A binder for this site on ThiS, a thiamine biosynthesis protein from Epsilonproteobacteria, faces a mixed surface. Greasy leucine, methionine and phenylalanine side chains lie beside acidic groups and exposed backbone, so covering the former risks burying the latter without a partner. All structures and outcomes here are computed predictions of the interface, not measurements.

Target sequence: MLVCDGVNGMKKVWINGEEREFLDALTLLEMIESLGIMEKVMAAAVNTQIIKQAEWGAFIPKAGDRIELLQFVGGGER

Starting nanobody (VHH): EVQLVESGGGVVQPGGSLRLSCAASGSTFTIKYSAWYRQAPGKQRELVALITSRGTTRSADSVKGRFTISRVNAKDTVYLQMNSLRPEDTALYYCYMAAYIRGRYRGYWGQGTLVTVSS

Predicted starting complex, target first:
Amino acid sequence: MLVCDGVNGMKKVWINGEEREFLDALTLLEMIESLGIMEKVMAAAVNTQIIKQAEWGAFIPKAGDRIELLQFVGGGER
Amino acid sequence: EVQLVESGGGVVQPGGSLRLSCAASGSTFTIKYSAWYRQAPGKQRELVALITSRGTTRSADSVKGRFTISRVNAKDTVYLQMNSLRPEDTALYYCYMAAYIRGRYRGYWGQGTLVTVSS
Repeated sequence: MLVCDGVNGMKKVWINGEEREFLDALTLLEMIESLGIMEKVMAAAVNTQIIKQAEWGAFIPKAGDRIELLQFVGGGER
Repeated sequence: EVQLVESGGGVVQPGGSLRLSCAASGSTFTIKYSAWYRQAPGKQRELVALITSRGTTRSADSVKGRFTISRVNAKDTVYLQMNSLRPEDTALYYCYMAAYIRGRYRGYWGQGTLVTVSS
């Protein structure tokens, strides 16, 4: 009864100021897709660094990362 | 309530194959992704394979070419085909699913199924 072995494979990150929990291996792309907002997100930053959309599938956020997702609020002119 | 039921674990010889299954049951939900993790004694859980709702898959480097995650005939059931098994694949294998249930985003783990590859 001495050792609690194994972290459960989860991580907590901040998404637009709200703490959320995900699998530790999840990429930024997979996180955005799982939230159901893939079509709406224009830009993503992790700890103030912009992550280009082409790189979302290779970027794995770490526990405690602060992720800002800039979402389209509506199309249209101007 | 969502429950994950894993099956298919067992004892096999090196070089053998096993197919794990994970079935989700419960109320109305929308599965966003599913994964298999494993935990060997004294180690942390690690990703084995993941499949998204769109069908995109990826696997840990240690199992690429040997293990395949899939969905067949139902979105609520996920499989892990494990070929060319090695003793280092011995572990407790856990199914995970992330889903929206009544607008709430939640993750669920199965209780695990043991795979033992004996030399």

Numbering runs sequentially along each chain. At the outset, the binder's Tyr37, Tyr96 and Trp109 gather around target Leu23, its Arg58 pairs with target Glu30, and its CDR1 and CDR3 loops meet the helix at target Ser34 and Leu35. Each variant is built on the best design so far, called the working design, and every edit is to the binder.

Computed against the starting design, Thr52→Trp with Tyr105→Phe is strongly negative for binding. In CDR2, Thr52 only grazes the target, whereas tryptophan rests on target Glu30 and Ser34. In CDR3, Tyr105 lies against target Phe22 and hydrogen-bonds to Ser34. Phenylalanine lacks the hydroxyl for that bond and loses the packing too, which may outweigh anything the tryptophan adds.

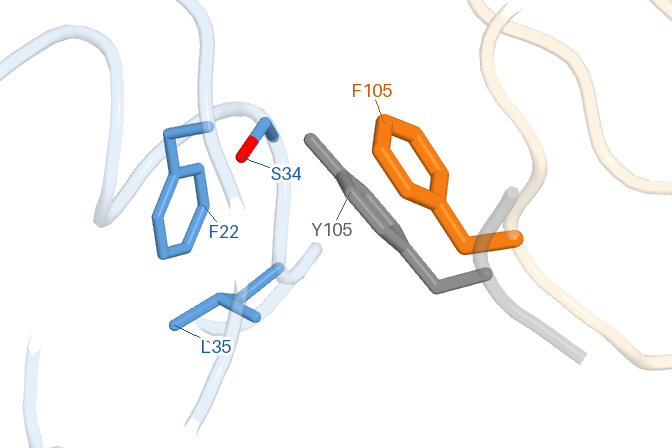
Tyr105→Phe beside target Phe22, Ser34 and Leu35, with the old side chain gray, the new one orange and the target's residues blue. The close-ups each come from a single predicted structure, whose polar contacts are dashed; a bond that most other predictions lack is treated as absent in the text.

For the Thr52→Met and Ala98→Leu variant, predicted binding is about the same. Methionine reaches target Glu30, as binder Leu50 now does, while Leu98 in CDR3 merely brushes Ser34. Meanwhile, binder Lys32, Tyr100 and Tyr105 give up contacts with target Ser34, Leu35 and Phe22, respectively. Gains and losses seem to cancel, and the starting design stays.

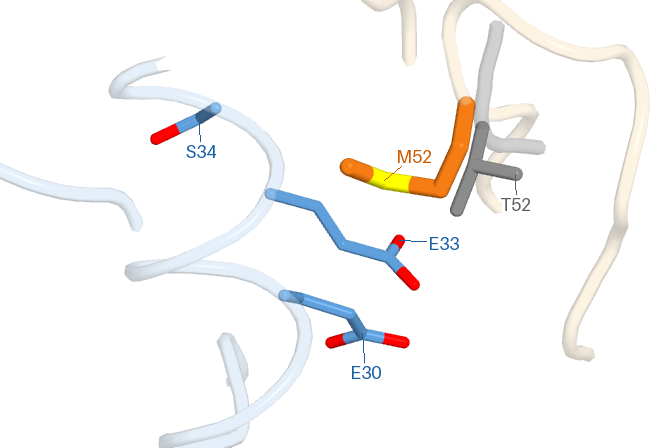
Thr52→Met near target Glu30, Glu33 and Ser34.

Swapping in Arg54→Met, Tyr96→Leu and Tyr100→Val is expected to leave a much weaker binder, with no reliable placement on the target. Arg54 in CDR2 has little contact to lose. In CDR3, however, Tyr96 covers target Met10 and Leu23, and Tyr100 both touches Leu35 and hydrogen-bonds to its backbone. The shorter replacements may not span these gaps.

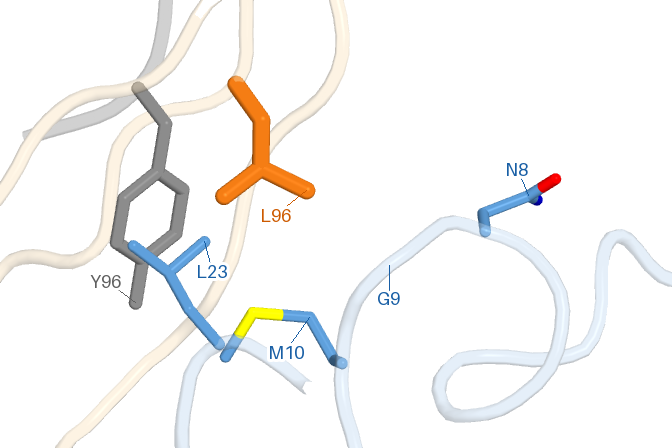
Tyr96→Leu near target Asn8, Gly9, Met10 and Leu23.

Ala35→Tyr, Leu50→Phe and Tyr96→Arg together compute as a large loss, and the complex becomes uncertain. Ala35 in CDR1 and Leu50 in CDR2 lie just within reach of target Leu23, so aromatic rings there could crowd the interface. Arginine at 96 would also bring charge to a hydrophobic patch.

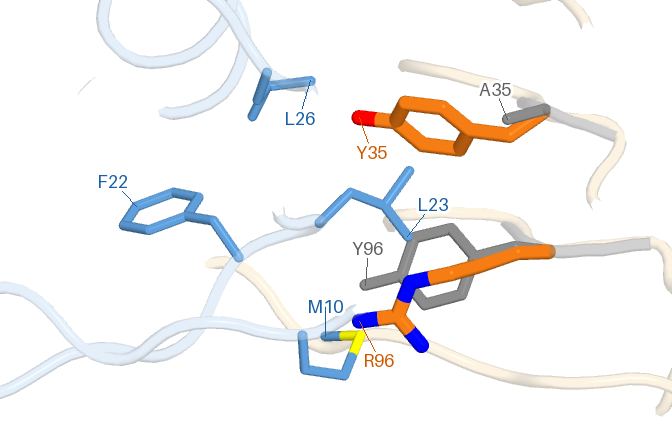
Tyr96→Arg and Ala35→Tyr, laid onto the earlier design's pose, with target Met10, Phe22, Leu23 and Leu26.

With Thr52→Met, Ser53→Ala and Arg102→Asp, the modelled interface binds better. Met52 and Leu50 again settle against target Glu30, this time without the accompanying losses. A flexible methionine plausibly suits the hydrocarbon stretch of a glutamate side chain. Positions 53 and 102 make no steady contact before or after, so contacts cannot explain any part they play. All three edits enter the working design.

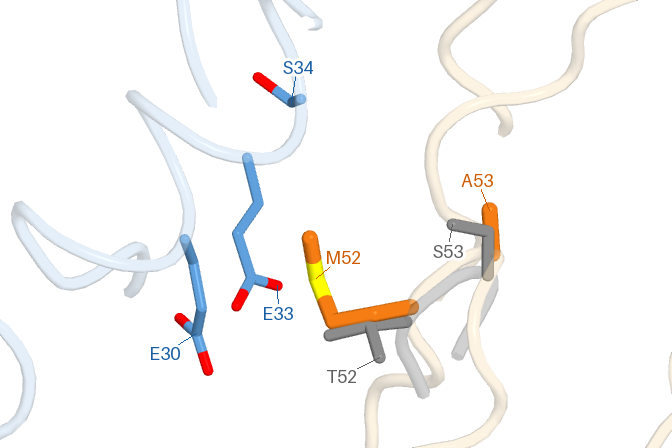
Thr52→Met and Ser53→Ala near target Glu30, Glu33 and Ser34.

Introducing Tyr33→Ile and Arg58→Lys should, by prediction, weaken binding greatly, and no dependable pose emerges. Tyr33 in CDR1 spans target Leu23, Leu26 and Ser34. Arg58 in CDR2 forms a salt bridge with Glu30 and a hydrogen bond to the Ala25 backbone. Lysine keeps the charge but lacks the broad guanidinium group that can serve both partners, although isoleucine may also fit poorly.

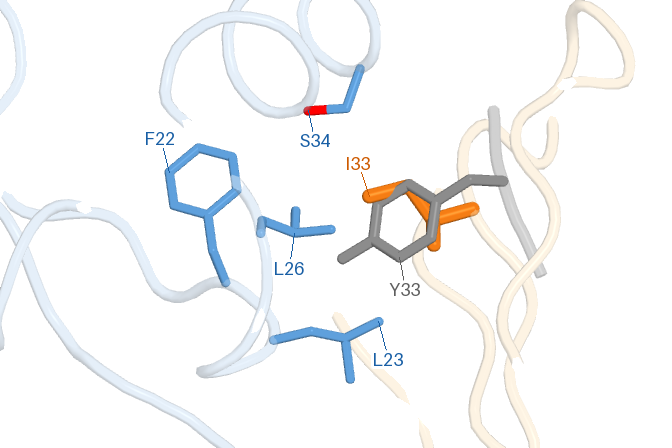
Tyr33→Ile among target Phe22, Leu23, Leu26 and Ser34.

Computed against the working design, Tyr33→Leu with Tyr105→Asp is positive for binding. Leucine keeps the hydrophobic contact with target Leu26 while releasing Leu23 and Ser34. Aspartate abandons the tyrosine's contacts with target Phe22, Ser34 and Leu35 and forms a salt bridge with Arg20. The new charge pair may compensate, or leucine may simply fit better. Both edits are carried forward.

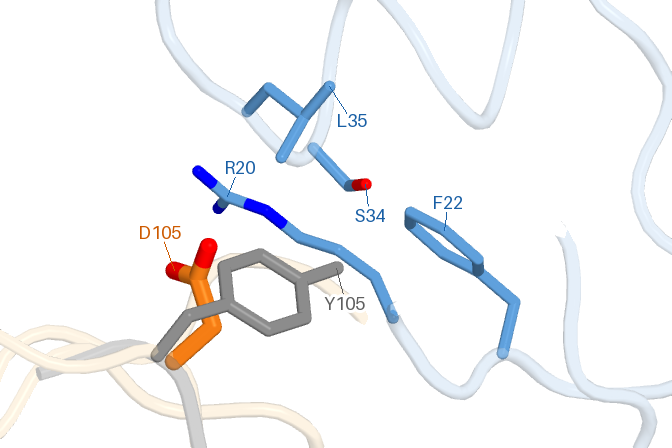
Tyr105→Asp with target Arg20, Phe22, Ser34 and Leu35.

For the Lys32→Tyr and Met52→Thr variant, predicted binding is far worse. Tyrosine at this CDR1 position touches target Ser34 just as lysine does, and binder Tyr100 gains a bond to that residue's backbone. Threonine, though, no longer rests on target Glu30 and only skims Glu33. Losing that packing, along with a positive charge near an acidic helix, could account for the drop.

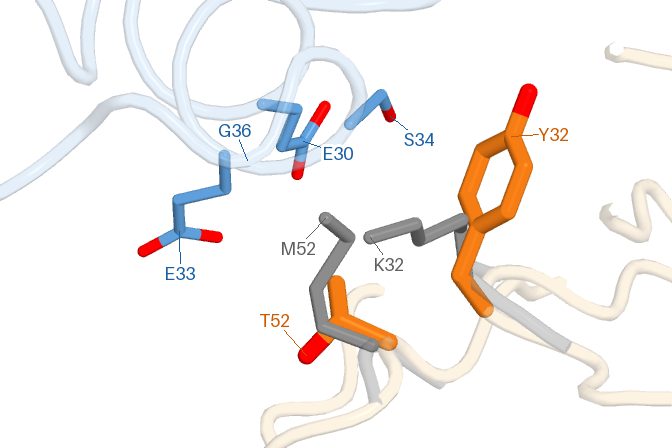
Lys32→Tyr and Met52→Thr near target Glu30, Glu33, Ser34 and Gly36.

Swapping in Lys32→Arg and Asp105→Tyr is predicted to give a stronger binder. Arginine keeps the contact with target Ser34 and adds hydrogen bonds to the backbone of Glu33 and Ser34, where carbonyls near a helix end make natural acceptors. Tyr105 trades the Arg20 salt bridge for its former contacts with Phe22, Ser34 and Leu35. Binder Tyr100 regains its hold on Leu35, and Met52 extends to Ser34. The edits appear to support a shared network, and this becomes the working design.

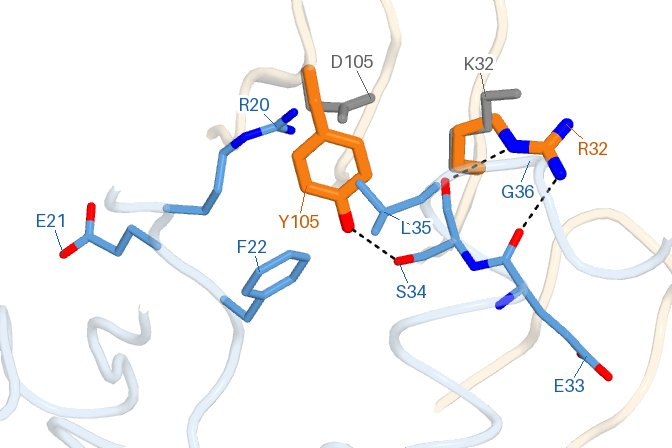
Asp105→Tyr and Lys32→Arg with target Arg20, Phe22, Glu33, Ser34 and Leu35.

The computed effect of Arg32→Tyr, Leu33→Asn and Met52→Thr is sharply negative. Tyr32 makes no lasting contact, Asn33 exchanges packing on target Leu26 for a hydrogen bond to Ser34, and Thr52 touches only Glu30. The binder shifts and picks up new contacts, but its framework Tyr37 lets go of target Leu23 and Ala25. Loosening the grip on the helix seems to unsettle the wider interface.

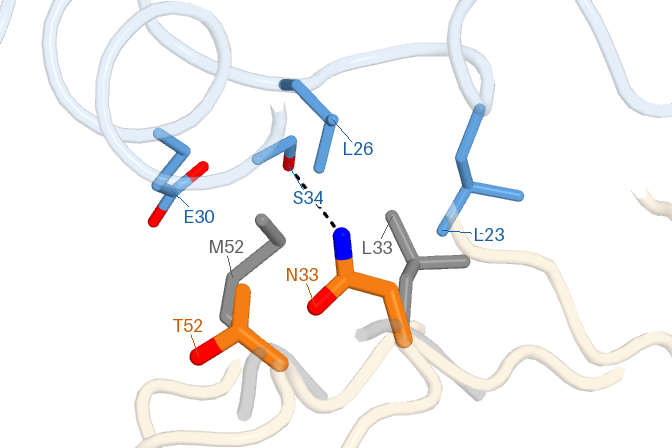
Met52→Thr and Leu33→Asn, with the old binder laid onto the new pose, near target Leu23, Leu26, Glu30 and Ser34.

With Tyr100→Gln and Tyr105→Phe, the interface is expected to bind worse. Glutamine disengages from target Leu35, and phenylalanine retains only packing on Ser34. The unedited binder Arg32 also loses its backbone bonds, suggesting that these tyrosines help hold their neighbor in place.

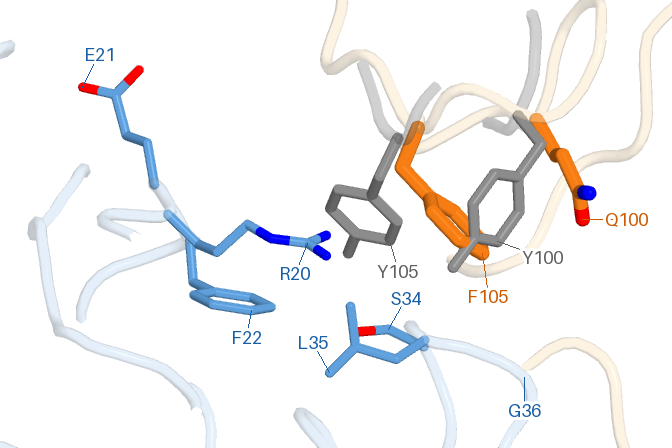
Tyr105→Phe and Tyr100→Gln near target Phe22, Ser34, Leu35 and Gly36.

Putting in Leu50→Pro and Arg58→Tyr yields a much weaker binder in the model, without a trustworthy pose. Both original residues engage target Glu30, the leucine by packing and the arginine by charge. Tyrosine cannot make that salt bridge, and proline may distort the binder's strand.

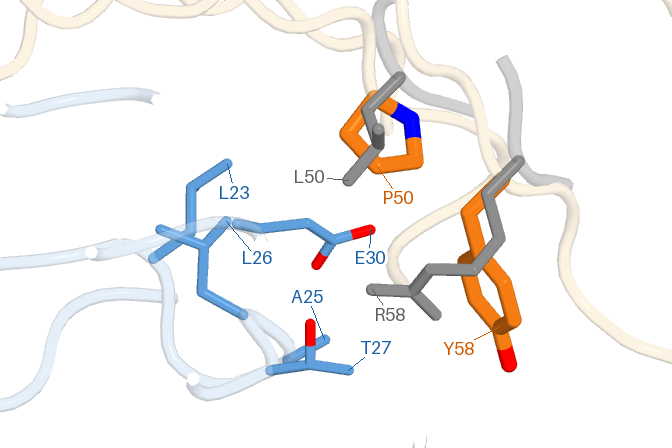
Arg58→Tyr and Leu50→Pro near target Ala25, Leu26, Thr27 and Glu30.

Computed against the working design, Arg32→Gly with Tyr96→Glu is heavily negative, leaving the binding position unresolved. Glycine has no side chain to reach the backbone of target Glu33 and Ser34. Glutamate replaces the ring over Met10 and Leu23 with a charge that is probably costly to bury.

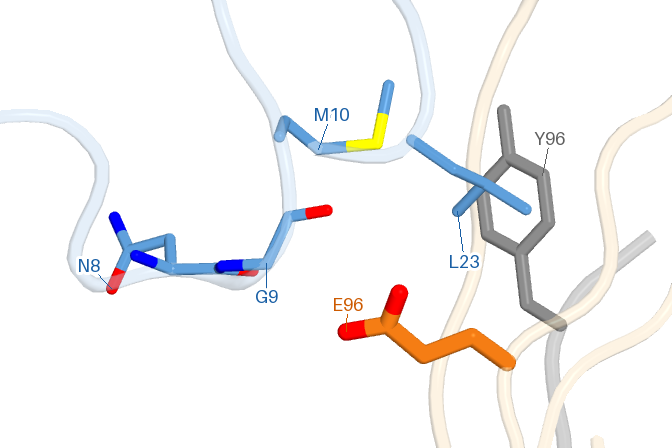
Tyr96→Glu near target Asn8, Gly9, Met10 and Leu23.

For the Arg32→Leu and Tyr96→Ala variant, modelled binding is much poorer. Leucine cannot donate arginine's side-chain hydrogen bonds and hardly reaches target Ser34. Alanine still touches Leu23 but leaves Met10, and binder Tyr37 rearranges, slipping off target Gly9 and Leu23. Binder Leu33 gains contact with Leu23, yet hydrophobic character alone apparently replaces neither the bonds nor the ring.

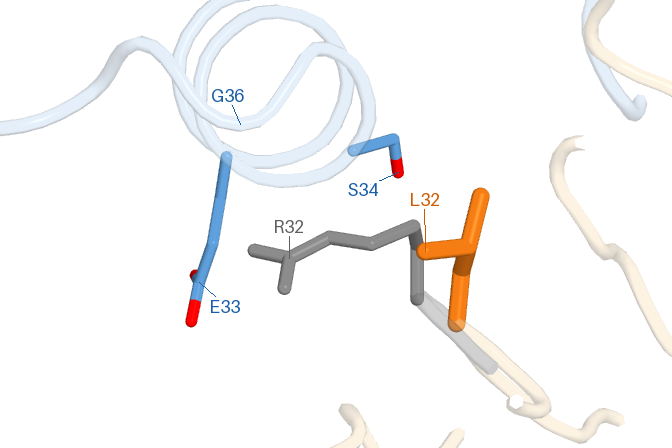
Arg32→Leu beside target Glu33, Ser34 and Gly36.

Swapping in Leu33→Asp and Arg54→Leu is predicted to weaken the binder severely, and it finds no convincing placement. Aspartate puts a charge where leucine packs on target Leu26 and Ser34. Arg54 forms a salt bridge with target Glu33 in the working design, which leucine cannot do. Both edits also make the binder more negative opposite an acidic helix.

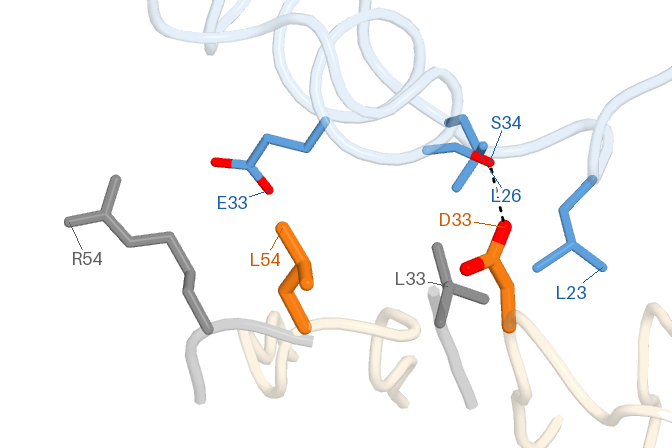
Leu33→Asp and Arg54→Leu near target Leu23, Leu26, Glu33 and Ser34.

Arg58→Asn with Tyr96→Ile computes as another large loss, again with an uncertain pose. Asparagine is neutral and probably too short to link target Ala25 and Glu30. Isoleucine is greasy but lacks tyrosine's broad face for Met10 and Leu23. Either edit could be responsible.

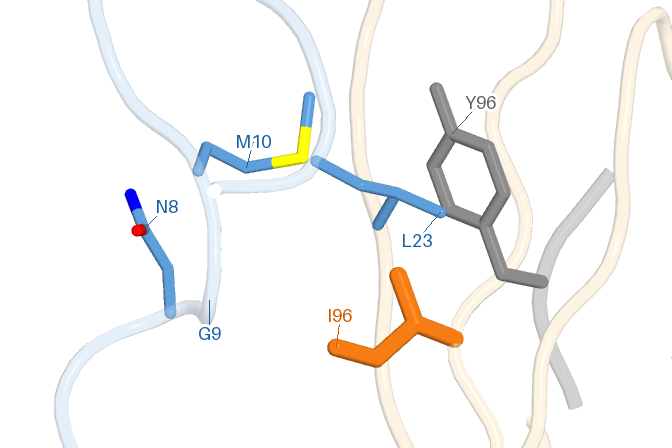
Tyr96→Ile near target Asn8, Gly9, Met10 and Leu23.

For the Arg32→Tyr and Tyr100→Gln variant, the predicted interface binds worse. Tyr32 lies against target Ser34 and Gly36 but makes none of arginine's backbone bonds. Gln100 keeps the hydrogen bond to Leu35 without the packing, and binder Tyr105 loses its bond to Ser34. The network around the helix end appears to thin out.

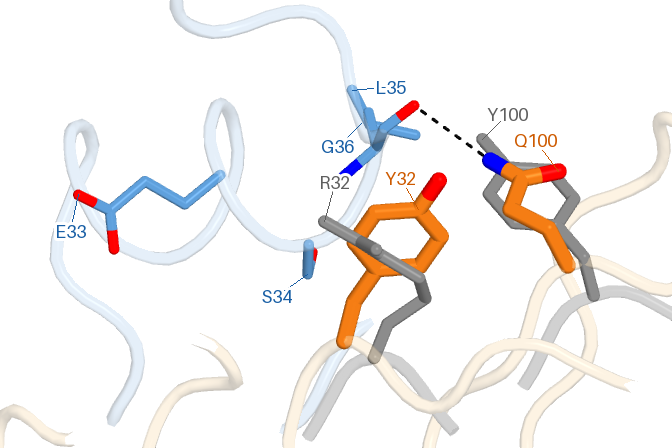
Arg32→Tyr and Tyr100→Gln with target Glu33, Ser34, Leu35 and Gly36.

Introducing Arg32→Tyr, Leu50→Asn and Arg58→Tyr is expected to leave a far weaker binder, whose position cannot be assigned with confidence. The edits remove the arginines that bond to target Glu33, Ser34, Ala25 and Glu30, and make the side chain resting on Glu30 polar. The loss plausibly reflects damage at both ends of the helix contact.

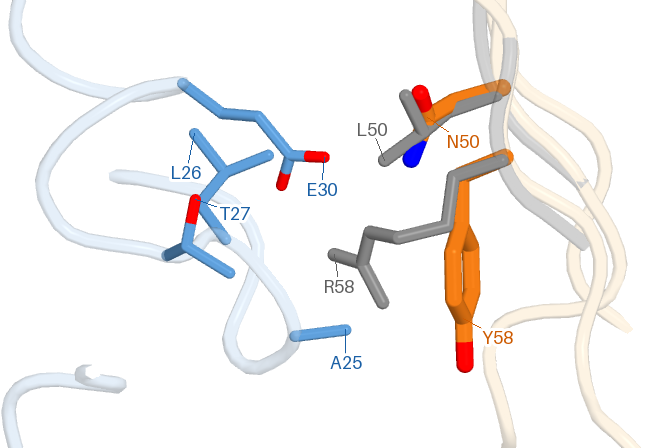
Arg58→Tyr and Leu50→Asn, laid onto the earlier design's pose, near target Ala25, Leu26, Thr27 and Glu30.

The best design overall carries Lys32→Arg, Tyr33→Leu, Thr52→Met, Ser53→Ala and Arg102→Asp, with Tyr105 restored. It is predicted to bind far better than the starting nanobody, and its modelled interface is confident.

Final sequence: EVQLVESGGGVVQPGGSLRLSCAASGSTFTIRLSAWYRQAPGKQRELVALIMARGTTRSADSVKGRFTISRVNAKDTVYLQMNSLRPEDTALYYCYMAAYIDGRYRGYWGQGTLVTVSS

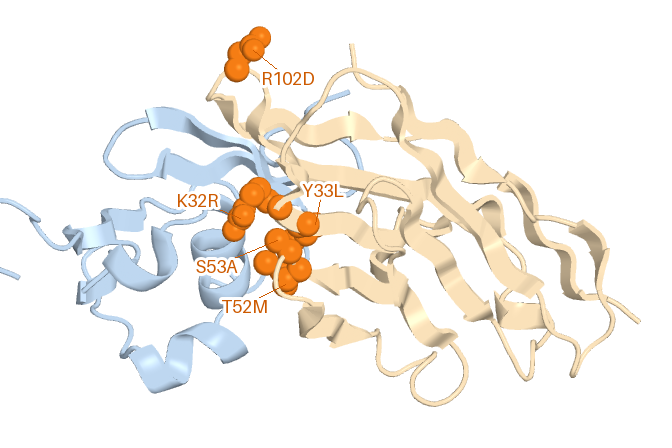
The whole final complex, with the target pale blue, the binder pale orange and the side chains that differ from the start as orange spheres.

The predictions favor aromatic cover for target Met10 and Leu23, supplied by binder Tyr96 and Trp109, with Tyr37 also bonding to target Asp24 and Ala25. Along the acidic helix, they favor arginines at binder positions 58 and 54 to pair with Glu30 and Glu33, and aliphatic packing from Leu33, Leu50 and Met52. At the helix end, they favor Arg32 for backbone hydrogen bonds and tyrosines at 100 and 105, which combine packing with polar bonds. Aspartate at 105 offers an alternative through target Arg20.

They disfavor shrinking or charging position 96, replacing Arg58, putting polar residues at 33, and exchanging Arg32 or Tyr105 for side chains that only pack. Because the edits come in groups, these preferences are inferences from recurring patterns, and actual binding remains untested.